# A helical minibinder against a Roseibium steroid Delta-isomerase

The target is a steroid Delta-isomerase from Roseibium, or possibly one domain of it, and the starting design is a 72-residue, four-helix minibinder.

Target: MAAHITPQDAEEICKRYIAAVEAGDLSAIDTLFTQDAIVRTPVSGHKPARAFYAYVFKAISDRKMKLLDVLVGIAAPSRVALHMAYTRTVIGSPPATIETIDIFELTDRFDQISAVNIVYDTAPVRTDFETPKAQIDG

Starting design: SKLDEVVDKIIKLLSEILGIDEEDLEEFFGEMVEQKKDYMGDEEIFRDLLIEIYMMFGPAVLEKVVKALEEN

In silico complex, binder last:
């Protein structure tokens, strides 16, 4: 049976991820992620991780990620989930916080991230901001 | 198309609100919309675009965009 990532190593990778994102540090992203790493969200297809974070760092003026928990996979020895409260600030708007689960697929050595699946609740937009059919039907 | 007109309007609004170049916003959001046309209807694509704005920029920015669209 392949050894699972330890809770201590899982916490370390999550803290390095948070530090990289909060700092807007693309060099740290390049070290932390594999060259071909992908990011996926509820409404986006697969995007190259570097391009995704480059855009985020350009578009968002401040990012704070409060660690709520770190979870390790039972089935997959290299899977880690980061449970966090993510507060983003854009110019001209107040800070806005969203709770996320970021599911990391790590390489076999547990030292880099090859995929991130960012999970968050879309229900507020799907129900609270229902688009009038007239906007699309014309 | 009507969807394309709305997407272009949203990109212009986001550029005004956030101070981000339209070209950068088009690259991120326009590509997402074009990919979804292969398997989704326009209403669902529009909703996904609003979800992405919410996630990326927060509810205050989303509210400004929706309000501006409703005023037309």
């Amino acid at each position: 049976m392949a050894a699972h990532i330890t809770p201590q190593d899982a916490e370390e990778i999550c803290k390095r991820y948070i530090a990289a994102v909060e700092a807007g540090d693309l060099s740290a992203i390049d070290t932390l992620f594999t060259q071909d790493a992908i990011v996926r969200t509820p409404v986006s297809g697969h995007k190259p991780a570097r391009a995704f974070y480059a855009y985020v760092f350009k578009a968002i003026s401040d990012r704070k990620m409060k660690l709520l928990d770190v979870l390790v996979g039972i089935a997959a020895p290299s899977r880690v989930a980061l449970h966090m409260a993510y507060t983003r600030t854009v110019i001209g708007s107040p800070p806005a916080t969203i709770e996320t689960i970021d599911i990391f697929e790590l390489t076999d050595r547990f030292d880099q991230i090859s995929a991130v699946n960012i999970v968050y609740d879309t229900a507020p937009v799907r129900t609270d901001f229902e688009t009038p059919k007239a906007q699309i039907d014309g | 198309s009507k969807l394309d007109e709305v997407v272009d309007k949203i990109i212009k609004l986001l550029s005004e609100i956030l101070g981000i170049d339209e070209e950068d916003l088009e690259e991120f959001f326009g590509e997402m919309v074009e990919q979804k046309k292969d398997y989704m209807g326009d209403e669902e694509i529009f909703r996904d675009l609003l979800i992405e704005i919410y996630m990326m920029f927060g509810p205050a920015v989303l509210e400004k965009v929706v309000k501006a669209l409703e005023e037309n």

The binder's helix 3 lies across the target's Val43, Arg88, Tyr120 and Val125. Helix 2 meets the target's Lys47, Tyr55 and Lys58, while helices 1 and 4 reach its Val90 loop and the helix carrying Ile136. All structures and binding effects here are model predictions, and experiments might disagree. Each variant is made from the working design, the best so far, and replaces it only by improving on it.

## Helix 3 and its neighbours

The first variant has phenylalanine in place of the binder's Met55, which lies against the target's Tyr86, Ile98 and Tyr120, its backbone hydrogen-bonded to Arg88. The predicted effect is to strengthen binding, and this becomes the working design. The ring keeps the Arg88 and Tyr120 contacts but trades Tyr86 and Ile98 for Thr41 and Ile118. A rigid aromatic probably fills this largely hydrophobic site better than a flexible chain.

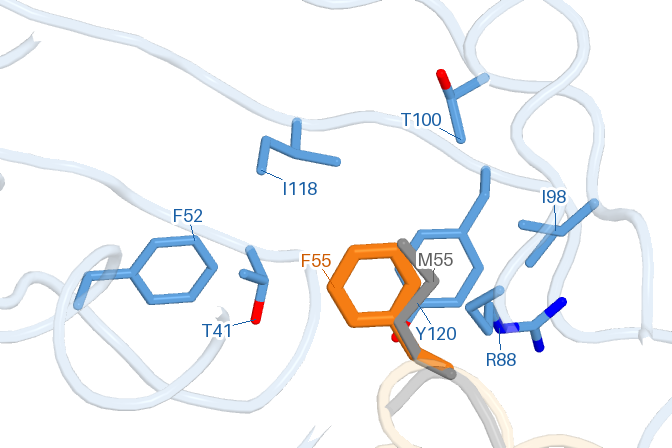
Phenylalanine (orange) in place of the binder's Met55 (gray), with the target's Thr41, Arg88, Ile118 and Tyr120 in blue. Here and below, any dashes link polar atoms that lie close in one sampled model; only those that persist from model to model count as bonds in the text.

Next comes proline in place of the binder's Phe57, which rests on the target's Val90. Compared with the working design, it gives looser predicted binding. Proline touches Ala59 instead, and the binder's Leu18 also leaves Val90. Uncovering that valine and constraining the helix end may both cost something.

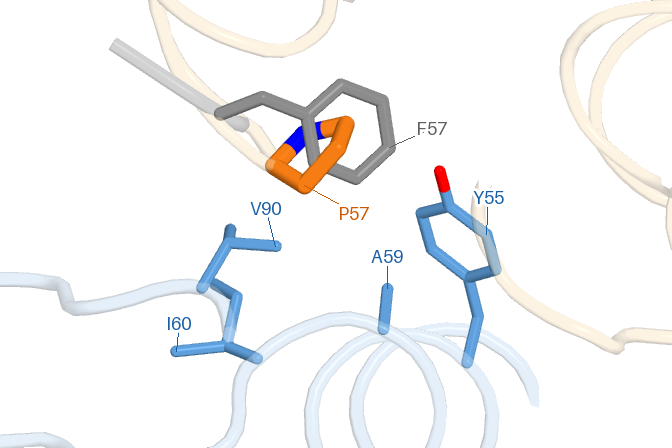
Proline in place of Phe57, near the target's Ala59 and Val90.

The binder's Glu31 has no lasting contact with the target. With leucine in its place, modelled binding stays about level. Leucine finds no partner either, which likely explains the indifference.

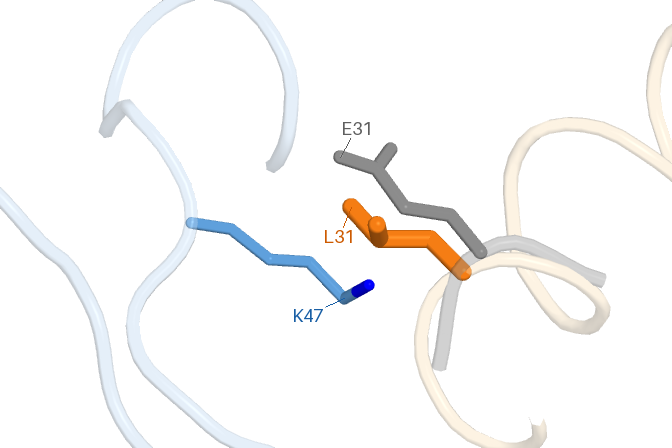
Leucine in place of Glu31, with the target's Lys47.

One variant combines valine in place of the binder's Ile51, which touches the target's Val43, Tyr120, Thr122 and Val125, with arginine in place of Glu52, which touches Val43 and hydrogen-bonds to Thr41. With both swaps, the complex is expected to form less readily. Valine keeps its partners, whereas arginine gives up both for a hydrogen bond to Ser44. That casts suspicion on arginine, though neither swap is tested alone.

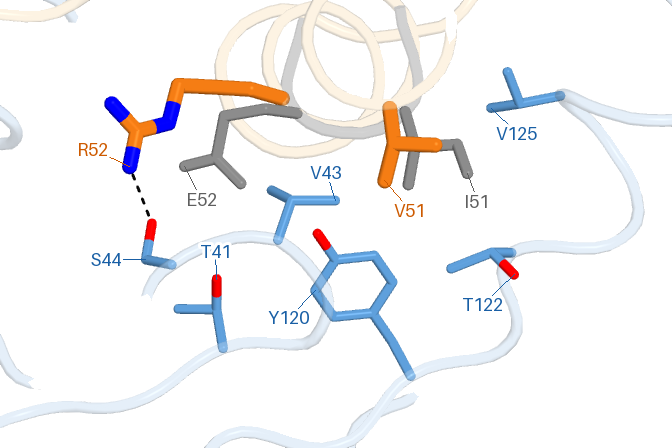
Valine and arginine in place of Ile51 and Glu52, near the target's Thr41, Val43, Ser44 and Val125.

## Around the target's Tyr55 and Val125

Histidine goes in place of the binder's Phe28, which sits against the target's Lys47, Phe52 and Tyr55, and lysine in place of Tyr54, which covers Ile98 and Val125. All told, this variant is predicted to bind more weakly. Histidine retains the old contacts, while lysine keeps a backbone hydrogen bond to Arg88 but loses Ile98. Both swaps put more polar groups on hydrophobic surfaces, so either could be responsible.

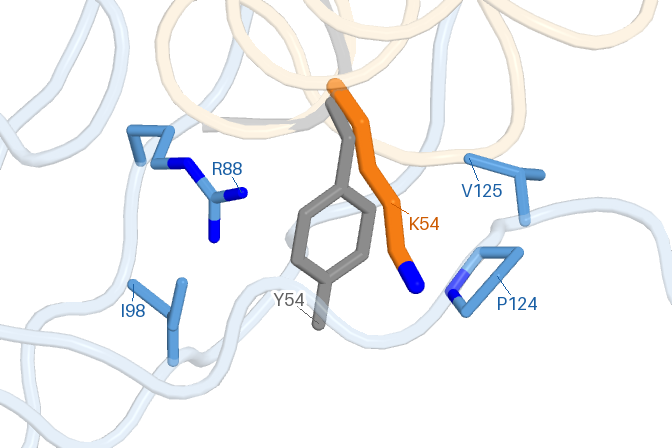
Lysine in place of Tyr54, by the target's Arg88, Ile98 and Val125.

Another pairing has tyrosine in place of the binder's Phe28 and valine in place of Ile20, a loop residue touching the target's Ala59. The computed effect on binding is favorable, and both swaps carry forward. Each residue keeps its predecessor's partners, and the binder's Leu25 now reaches the target's Tyr55. Helix 2 may settle better, but the contacts do not say which swap helps.

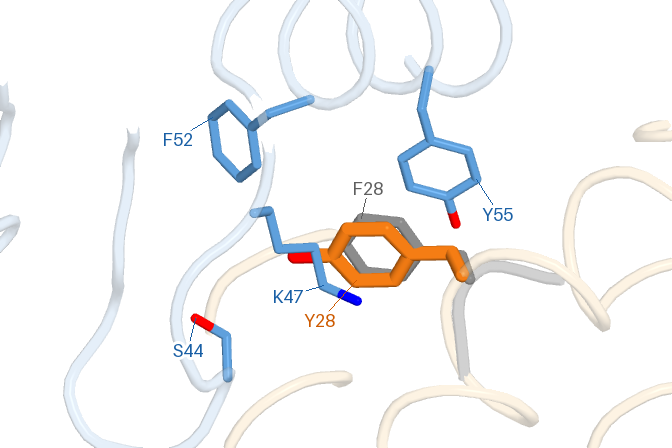
Tyrosine in place of Phe28, among the target's Lys47, Phe52 and Tyr55.

The binder's Ile51 now touches the target's Val43, Tyr120, Thr122, Val125 and Phe129. Putting alanine in its place leaves predicted binding about as it is. Only Phe129 remains of that packing, but the backbone gains a hydrogen bond to Tyr120, which may compensate.

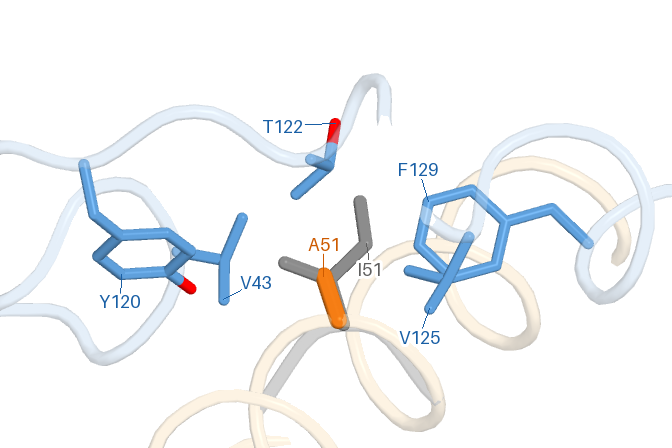
Alanine in place of Ile51, with the target's Val43, Tyr120, Val125 and Phe129.

Threonine in place of the binder's Leu25, which leans on the target's Tyr55, produces tighter modelled binding and joins the working design. Threonine still touches the tyrosine and adds a hydrogen bond to it, and the binder's Asp24 closes in on the same ring. A short polar side chain seems to suit a partner offering both a ring and a hydroxyl.

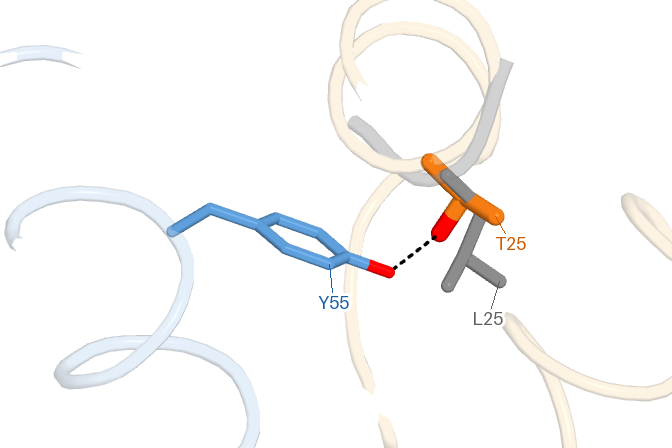
Threonine in place of Leu25, beside the target's Tyr55.

## The strand surface and the helix 2 contacts

Methionine returns in place of the binder's Phe55, which nestles against the target's Thr41, Ile118 and Tyr120. Predicted binding goes down. Methionine misses Ile118, supporting the idea that the ring fills this site more fully.

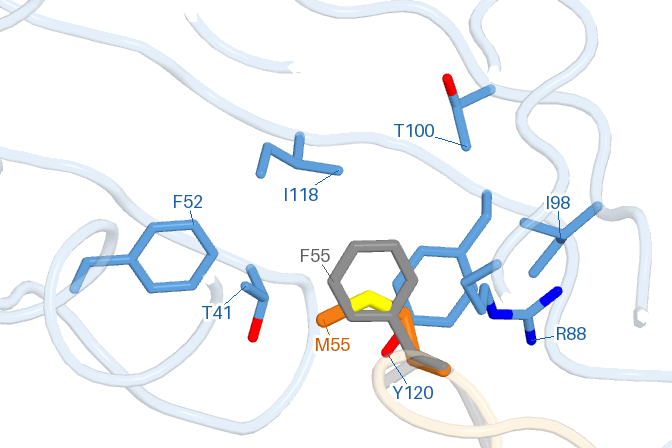
Methionine in place of Phe55, with the target's Thr41, Arg88, Ile118 and Tyr120.

Proline in place of that same Phe55 comes with valine in place of the binder's Ile51, now against the target's Val43, Val125 and Phe129. The complex is expected to form far less readily. Valine keeps those contacts and adds Thr122, while proline holds Arg88 and Tyr120 but loses Thr41 and Ile118. Proline, which removes the ring and can distort a helix, is the likelier cause, though the pair cannot be separated.

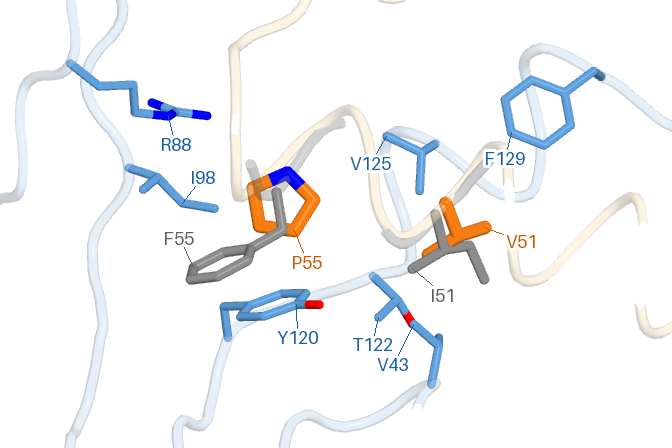
Proline and valine in place of Phe55 and Ile51, near the target's Val43, Arg88, Tyr120 and Val125.

The binder's Thr25 touches and hydrogen-bonds to the target's Tyr55. With methionine in its place, the variant is predicted to bind more weakly overall. The packing survives, but the hydrogen bond goes, and the binder's Asp24 and Phe29 lose the ring. The longer chain may hold its neighbours away.

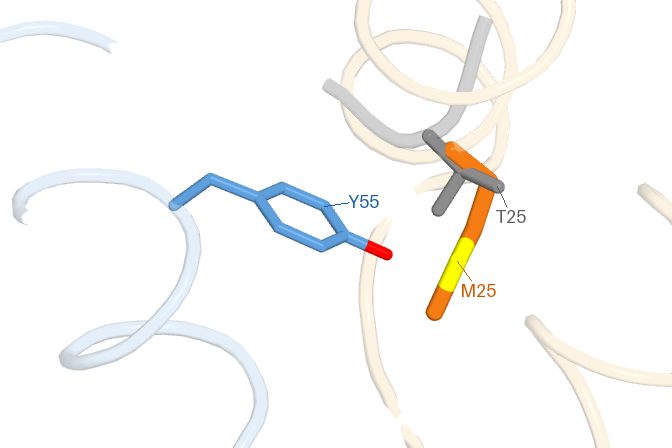
Methionine in place of Thr25, beside the target's Tyr55.

Phenylalanine goes in place of the binder's Tyr54, which rests on the target's Val125 and bonds to Arg88 through its backbone. The computed effect on binding is essentially nil. Both contacts persist, so the hydroxyl appears dispensable.

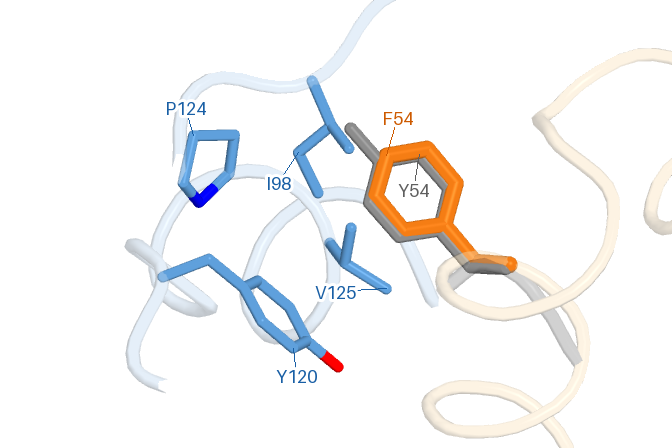
Phenylalanine in place of Tyr54, near the target's Ile98, Tyr120 and Val125.

Isoleucine in place of the binder's Thr25, the hydrogen-bonding partner of the target's Tyr55, is predicted to weaken binding. It branches like threonine and still touches the ring, but cannot make the bond. With leucine and methionine also falling short, threonine's hydroxyl, perhaps helped by its small size, looks like the useful feature.

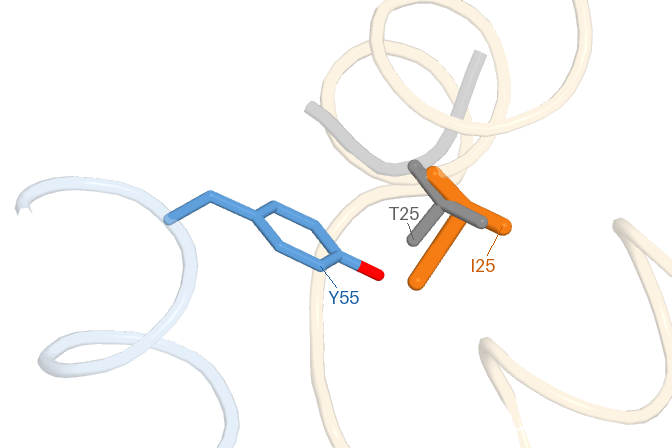
Isoleucine in place of Thr25, beside the target's Tyr55.

Phenylalanine in place of the binder's Met32, on the target's Ser44, is paired with isoleucine in place of Val61, on Val90. Together they yield looser modelled binding. Both contacts remain and the ring adds Val43, but the binder's Tyr28 loses its backbone hydrogen bond to the target's Lys47. Added bulk at either position may shift the helices.

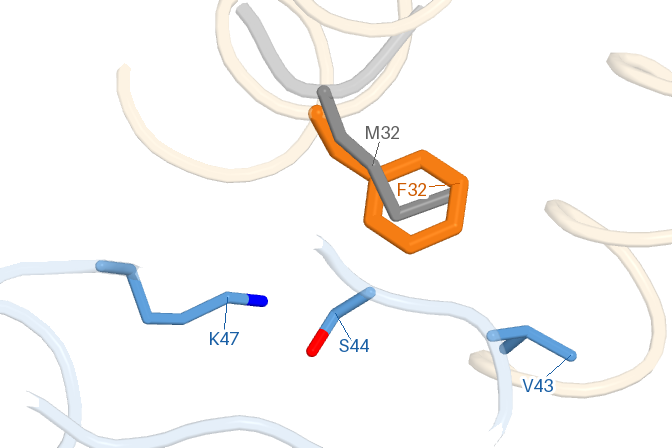
Phenylalanine in place of Met32, by the target's Val43, Ser44 and Lys47.

The binder's Tyr28 makes that bond and lies against the target's Lys47, Phe52 and Tyr55. With valine in its place, predicted binding falls. Both the bond and the Phe52 contact disappear, suggesting that valine is too short to span the patch.

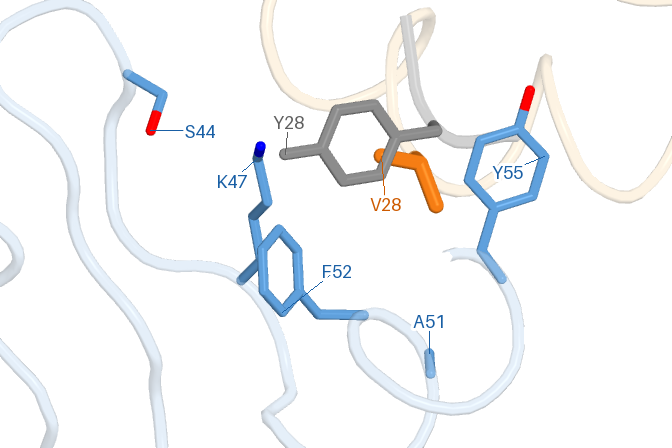
Valine in place of Tyr28, among the target's Lys47, Phe52 and Tyr55.

## The Ile136 helix and the interface edges

The binder's Glu43 touches the target's Lys133 and Ile136, close to the similarly charged Asp137. With valine in its place, the complex is expected to form about as readily. Valine removes the like-charge pairing and adds Pro132, so that repulsion is probably minor, or offset by the nearby lysine.

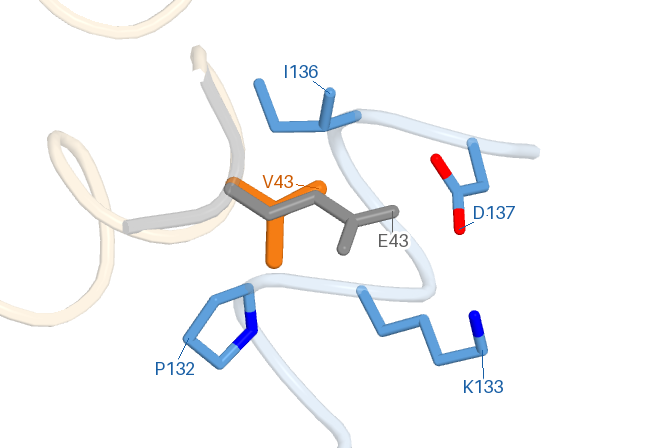
Valine in place of Glu43, with the target's Pro132, Lys133, Ile136 and Asp137.

Proline in place of the binder's Val6, which touches the target's Ile136, accompanies arginine in place of Tyr28, on the Lys47 patch. On balance, the variant is predicted to bind less strongly. Proline loses Ile136 and may disturb helix 1. Arginine keeps Phe52 and Tyr55 but loses the backbone bond and brings positive charge near Lys47. Either could account for the drop.

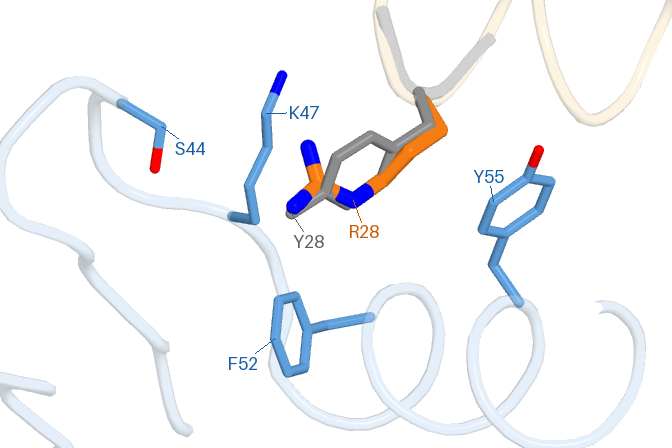
Arginine in place of Tyr28, among the target's Lys47, Phe52 and Tyr55.

Valine in place of the binder's Tyr28, on the same patch, is combined with alanine in place of Ile51, on the target's Val43, Val125 and Phe129. The computed effect on binding is unfavorable. Valine retains only Tyr55, while alanine touches Val43 and bonds to Tyr120 through its backbone. Given how each fares alone, the missing ring is the likelier cause.

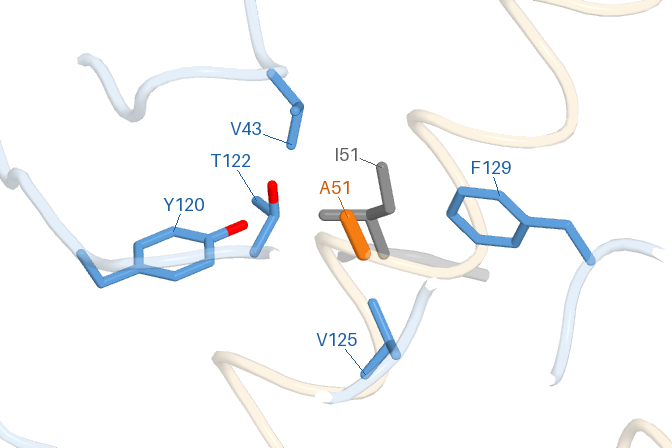
Alanine in place of Ile51, with the target's Val43, Tyr120, Val125 and Phe129.

Asparagine in place of the binder's Asp48, on the target's Val43, comes with alanine in place of Val61, on Val90. The pair leaves predicted binding much as it is. Asparagine keeps its contact, and alanine only grazes Val90 and Ser93. Neither the charge nor the bulk seems essential, unless the effects cancel.

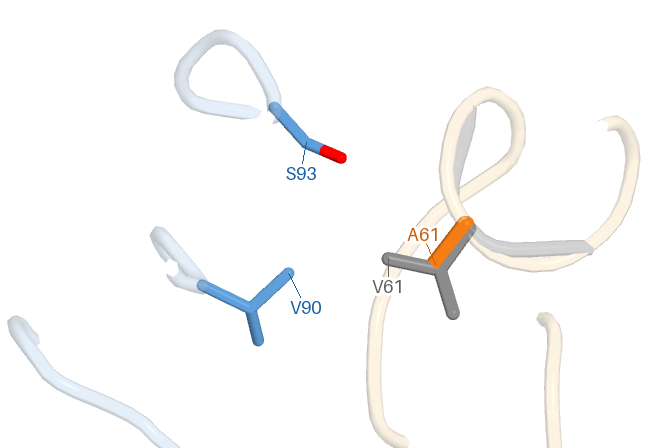
Alanine in place of Val61, near the target's Val90 and Ser93.

## The whole interface

The best design carries Val20, Thr25, Tyr28 and Phe55. It is predicted to bind far better than the starting design, with a confidently modelled interface.

Final design: SKLDEVVDKIIKLLSEILGVDEEDTEEYFGEMVEQKKDYMGDEEIFRDLLIEIYFMFGPAVLEKVVKALEEN

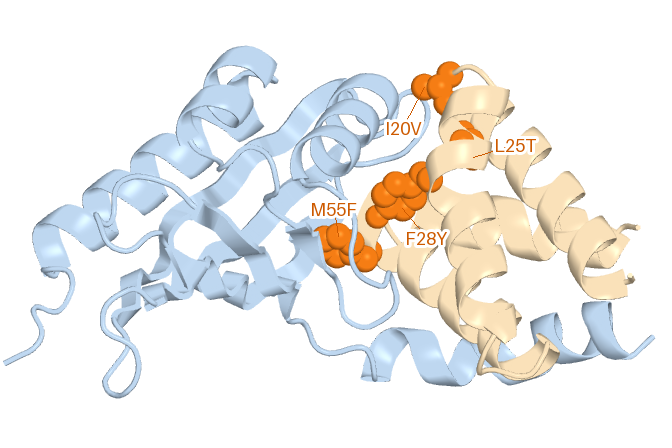
The final complex, with the target pale blue, the binder pale orange and side chains that differ from the start as orange spheres.

The predictions favor phenylalanine at binder position 55, against the target's Thr41, Ile118 and Tyr120, and threonine at 25, hydrogen-bonded to the target's Tyr55. They favor a large aromatic at binder position 28, spanning the target's Lys47, Phe52 and Tyr55, although tyrosine's advantage there is inseparable from valine at 20. The binder's Phe57 is worth keeping on the target's Val90, as probably is Glu52 for its bond to Thr41. Binder position 54 accepts tyrosine or phenylalanine, and 31, 43, 48 and 51 tolerate some change.

The modelled results argue against purely hydrophobic side chains at binder position 25, a small one at 28, methionine at 55 and proline at 57. From paired swaps only, they also caution against proline at 6 or 55, positive charge at 28, 52 or 54, and extra bulk at 32 or 61.